Interviewer: This site poses a chemical problem: a binder has to cover exposed greasy and aromatic side chains on the target's helices while accommodating the charges around them. The target is a DUF6922 domain-containing protein from a Patescibacteria bacterium, and we start from a 92-residue minibinder.

Target sequence: MSFNVDKRKNEQQGVGMIPNYVRPFLWSYNTDKIDLEKHKDRIVVNVLKFGNKKSTEWVTRHYSENEIKKILEGPVAIELDPKSRAYFELVYDVTIPKKKTINV

Starting binder: MDELISRFLDEGVMVILADTPLTMRQRERVVRRLKKKVTAPLRRILEGAAGKSKEETFLELIDVISDEMGLDLSNEQLDEVFEIFLKYFPNL

What kind of evidence do we have?

Designer: Every structure and outcome here is computed, and none is measured.

Interviewer: Suppose R33N is introduced into the binder's second helix. What happens to binding?

Designer: It likely improves. The arginine lies against target L90 and forms a salt bridge with target D93. Asparagine gives up the bridge, keeps the L90 contact and hydrogen-bonds to that residue's backbone. A short side chain anchored to backbone may be worth more than a flexible, exposed ion pair. This mutant becomes the best design so far.

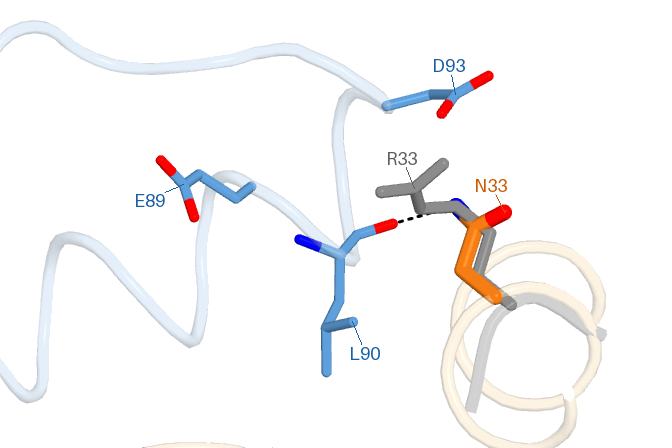
R33N beside target E89, L90 and D93, with the old side chain gray, the new one orange and target residues blue. Throughout, dashed lines are the polar contacts of just the one model drawn; the description keeps to bonds found in a majority of the models.

Interviewer: Weaker or stronger: the binder with R29N, K37R, E68R and L71F?

Designer: Much weaker, by prediction, so we drop it. Binder position 29 keeps its hydrogen bond to the backbone of target V91 but loses its salt bridge to target E65, which binder R25 picks up. The new F71 loses leucine's contact with target Y87, and the arginines at 37 and 68 only graze target L90. No single mutation can be blamed.

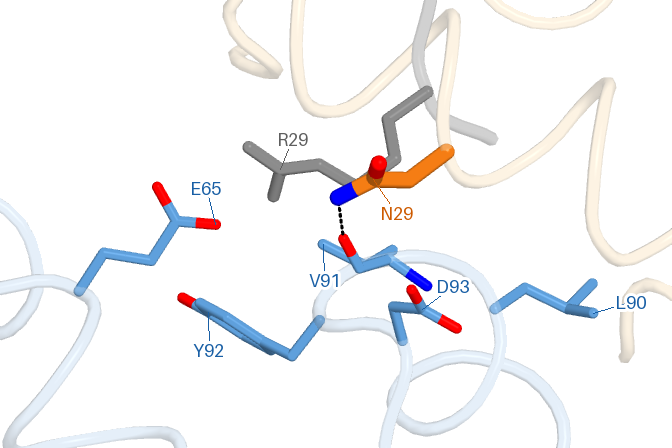
R29N with target E65 and L90 through D93.

Interviewer: What happens if we go with N33R, K54L, L71F and E80S?

Designer: Predicted binding gets far weaker, and the binder cannot be placed reliably. Its positions 54 and 80 have no lasting target contact to lose. Undoing the asparagine and altering the leucine against target Y87 are plausible causes, but neither is isolated.

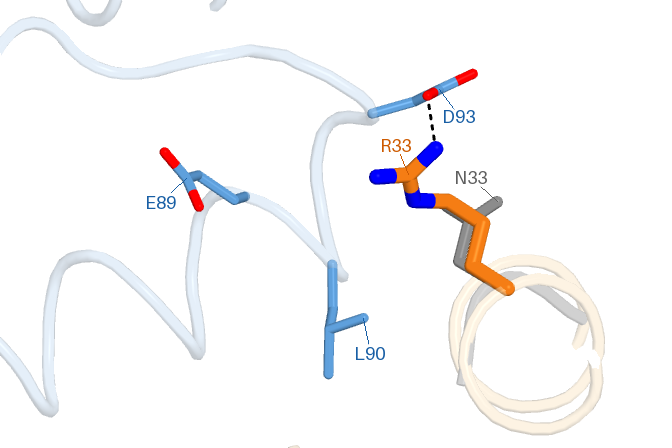
N33R with target E89, L90 and D93.

Interviewer: How is binding affected by R29Y?

Designer: Negatively, in the model. Tyrosine rests against target D93 but loses both of arginine's links, to target E65 and the V91 backbone. Binder R25 reaches E65 and binder N33 hydrogen-bonds to D93, apparently without making up the loss. R29 stays.

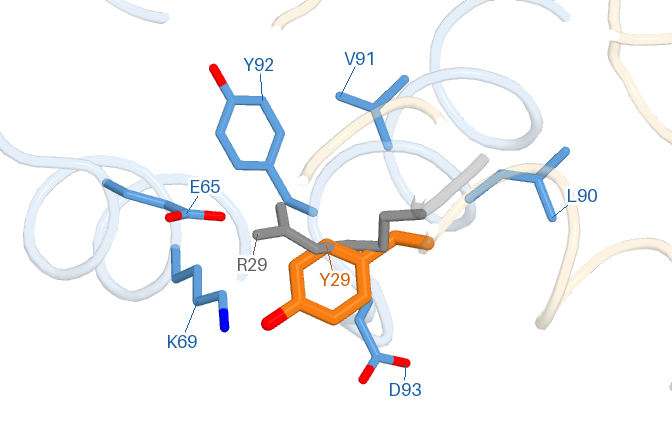
R29Y with target E65, K69 and L90 through D93.

Interviewer: Would you label G70P a gain, a loss or neutral?

Designer: A predicted loss, so we keep glycine. In this binder loop, proline sits against target K83 and A86, which glycine only brushes. The extra contact doesn't explain the result, though proline's restricted backbone might strain the loop.

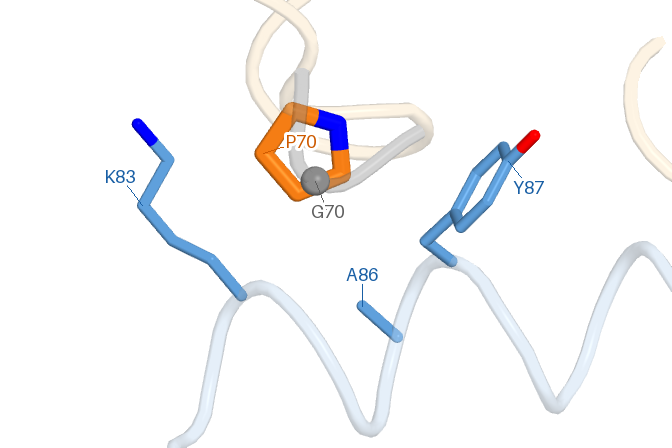
G70P with target K83, A86 and Y87.

Interviewer: Do L22Y and N33K give the target a stronger partner than the best design so far?

Designer: No, a far weaker one is expected, with no dependable binding arrangement. Tyrosine adds bulk and a hydroxyl where leucine meets target V91, and lysine replaces the amide bonded to the target's L90 backbone. Either could be responsible.

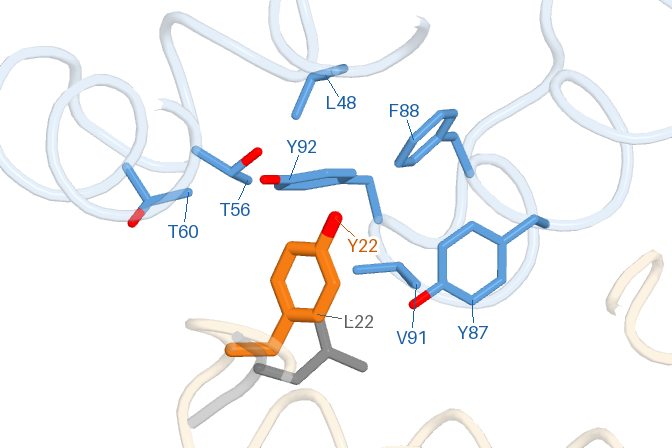
L22Y with target L48, T56, T60, Y87, F88, V91 and Y92.

Interviewer: Suppose we introduce L71Y. What would binding do?

Designer: Probably change very little. Leucine and tyrosine both lie against target Y87, so the ring seems to do the same job. Leucine stays for now.

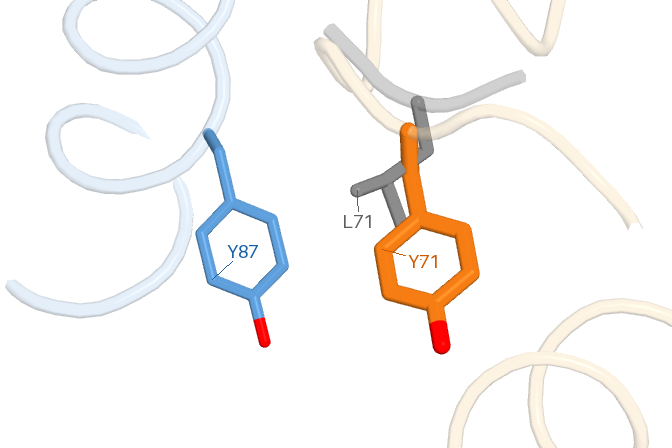
L71Y beside target Y87.

Interviewer: Weaker or stronger with D19M?

Designer: Neither, by prediction. The binder's aspartate only skims target K53, and methionine finds no regular partner. Binder P21 also slips off K53, at no evident cost. We keep the aspartate.

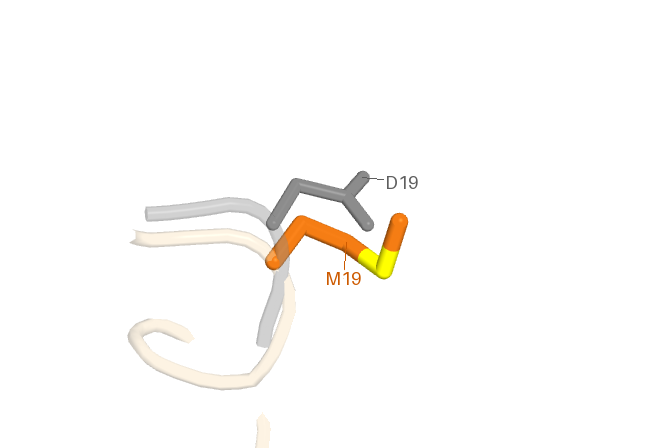
D19M, with no target residue near enough to be drawn.

Interviewer: What happens with L22F, E68Y, G70P and L71Y together?

Designer: Modelled binding improves, and all four are carried forward. Binder F22 reaches target Y87 and F88 as well as V91. Binder Y68 covers target A86 and L90, which glutamate hardly reaches, and binder P70 meets target K83, S84 and Y87. Binder Y71 now only grazes Y87, but binder L17 and M69 settle against it.

Binder L34 takes up contact with target L90 as K37 and M69 leave it, and the salt bridge from binder D72 to target K83 goes. Broader nonpolar coverage probably outweighs those losses. G70P alone is unfavorable and L71Y alone neutral, so their value may depend on their neighbors.

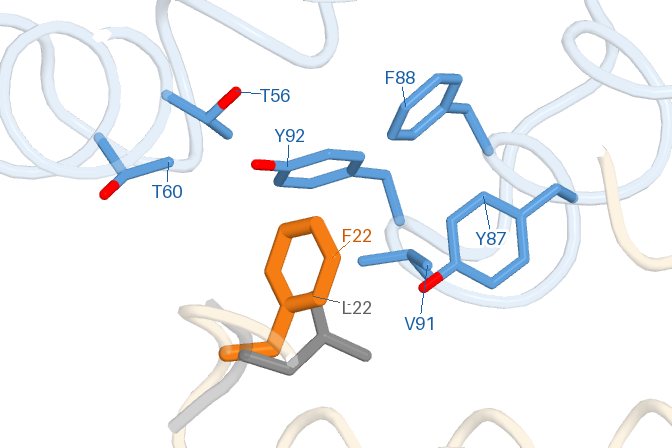
L22F with target T56, T60, Y87, F88, V91 and Y92.

Interviewer: How is binding affected by Q26M, R29V, L34F and D67S?

Designer: Very negatively, the prediction says, and no trustworthy complex emerges. Valine cannot reproduce arginine's bonds to target E65 and V91, making it a suspect. But L34F also alters a contact with target L90, and the other two mutations change the interface's fringe. We keep none.

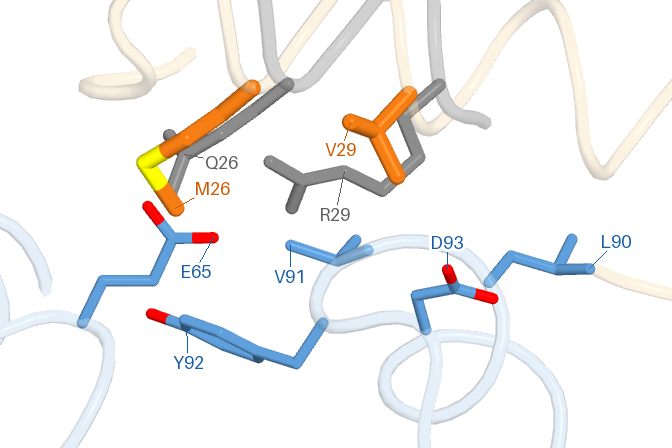
R29V and Q26M with target E65 and L90 through D93.

Interviewer: Gain, loss or neutral for L17A, V30A, L34F and K37S?

Designer: A computed loss. Binder A30 and F34 still meet target L90, and position 37 remains marginal. However, A17 no longer reaches target Y87, and binder M69 leaves it too. Binder R29 also comes near target K69, a like charge. New contacts, including a hydrogen bond from binder Q26 to target E65, apparently don't compensate.

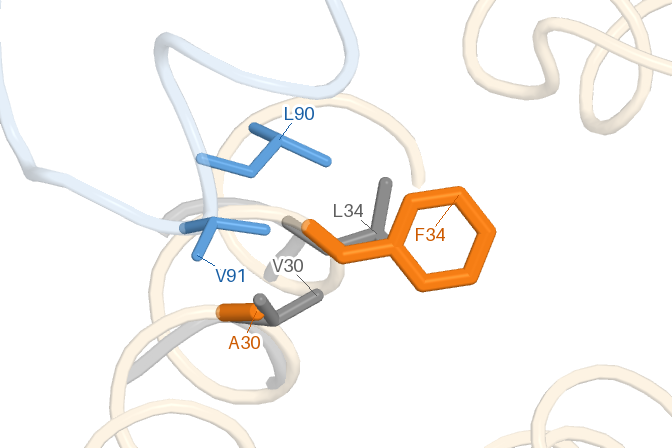
V30A and L34F with target L90 and V91.

Interviewer: Do D19V, P21E, Y68N and P70L make a stronger partner?

Designer: No, a much weaker one in the model. Valine loses the salt bridge that binder D19 now makes with target K53. Binder P21 rests on target K53, T56 and E57, whereas glutamate there puts a negative charge beside E57, despite pairing with target R61. Binder N68 scarcely covers target A86 and L90, while binder L70 trades target K83 for F88. The damage may be shared.

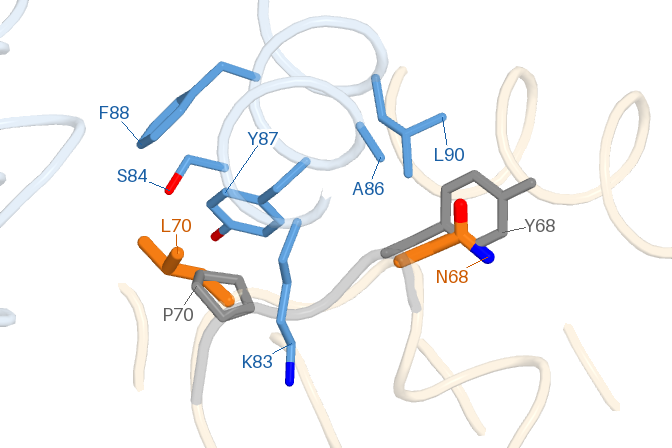
P70L and Y68N with target K83, S84, A86, Y87, F88 and L90, the old binder laid onto the new pose.

Interviewer: Suppose we introduce F22L, N33R, T57V and P70G. What then?

Designer: Binding would probably weaken greatly. Binder L22 retains only target V91, G70 makes just glancing contacts, and Y68 comes off target A86 and L90. Binder position 57 stays out of the interface. The salt bridges to target D93 and K83 return, which suggests they are poor substitutes for the lost packing and the asparagine's backbone bond.

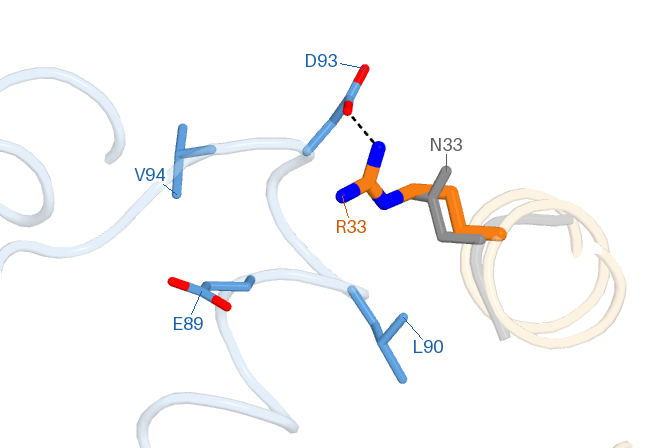
N33R with target E89, L90, D93 and V94.

Interviewer: Weaker or stronger with P21L, S66K, Y68M and M69L?

Designer: Far weaker, by prediction, with no credible placement of the binder. Three mutations replace side chains that rest on the target, at 21, 68 and 69, and S66K puts a positive charge near target K83. Shape or repulsion could matter, but we can't tell which.

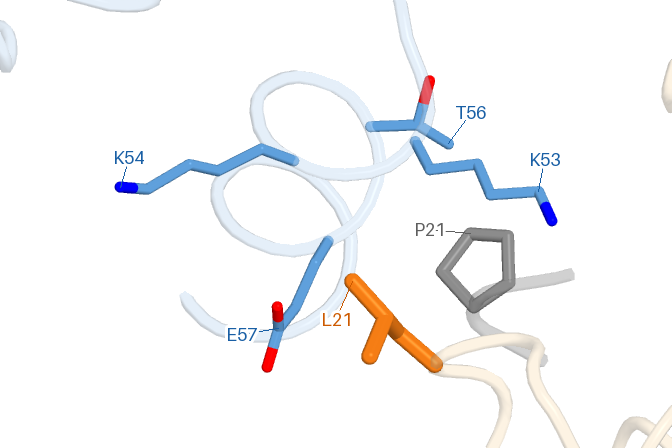
P21L with target K53, K54, T56 and E57.

Interviewer: What happens if we go with R27K and M69F?

Designer: Predicted binding improves, and we keep both. Neither arginine nor lysine at binder position 27 holds a target contact. Phenylalanine, like methionine, lies against target Y87, while binder F22 loses target F88. A rigid ring may suit that tyrosine better, though the contacts don't show why and M69F isn't tested alone.

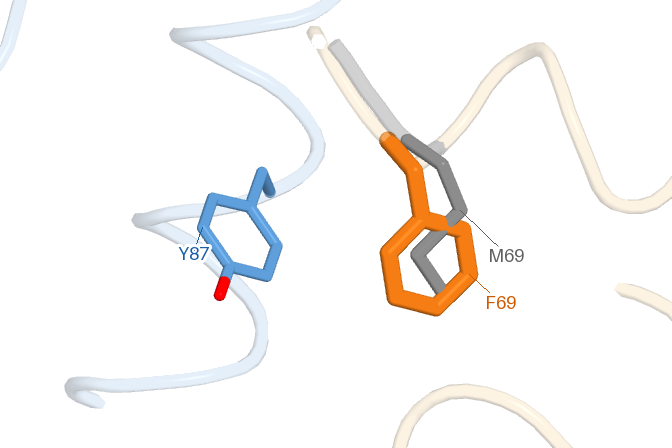
M69F beside target Y87.

Interviewer: How is binding affected by R25Q?

Designer: It isn't really, in the model. Glutamine loses the salt bridge to target E65, perhaps tolerably because binder R29 also pairs with that glutamate. R25 stays.

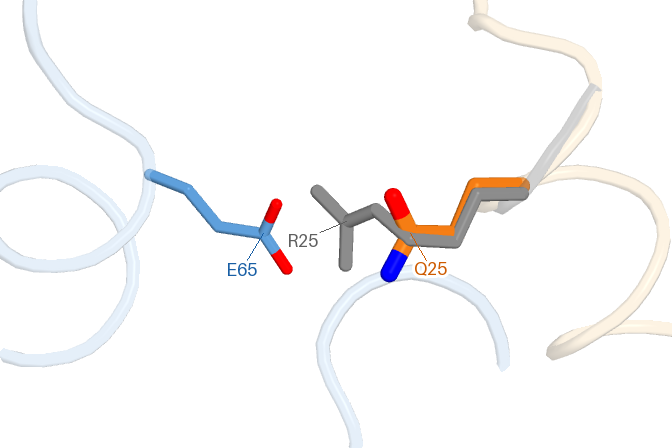
R25Q beside target E65.

Interviewer: Which design comes out best overall?

Designer: The one carrying L22F, R27K, R33N, E68Y, M69F, G70P and L71Y. It is predicted to bind far better than the start, with a confidently modelled interface.

Final binder: MDELISRFLDEGVMVILADTPFTMRQKERVVRNLKKKVTAPLRRILEGAAGKSKEETFLELIDVISDYFPYDLSNEQLDEVFEIFLKYFPNL

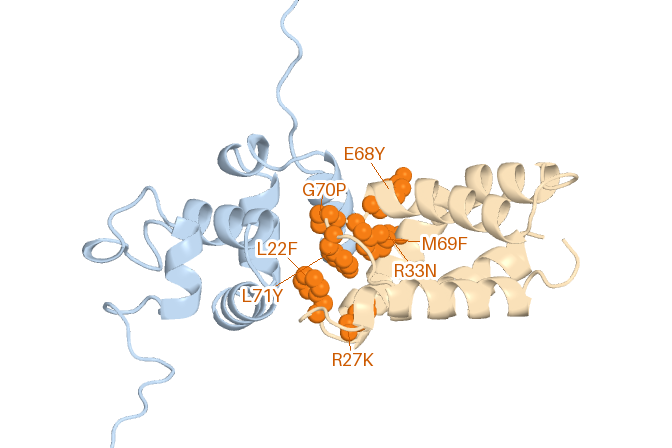
The whole final complex, target pale blue and binder pale orange, with side chains that differ from the start as orange spheres.

Interviewer: So what does this target want from a binder?

Designer: The predictions favor broad nonpolar and aromatic coverage of target Y87, L90 and V91. Binder L17, F22, F69, P70 and Y71 surround Y87, while V30, L34 and Y68 cover L90, with F22 and V30 also reaching V91. Most of that evidence comes from combined mutations.

Around that patch, they favor a short amide at binder position 33 for the target's L90 backbone, and arginine at 29 for target E65 and the V91 backbone. Binder P21 fits against target K53, T56 and E57, while the charges at binder 19 and 25 look optional.

They argue against replacing binder R29, putting long positive side chains at 33, adding proline at 70 on its own, or giving up packing to gain exposed salt bridges.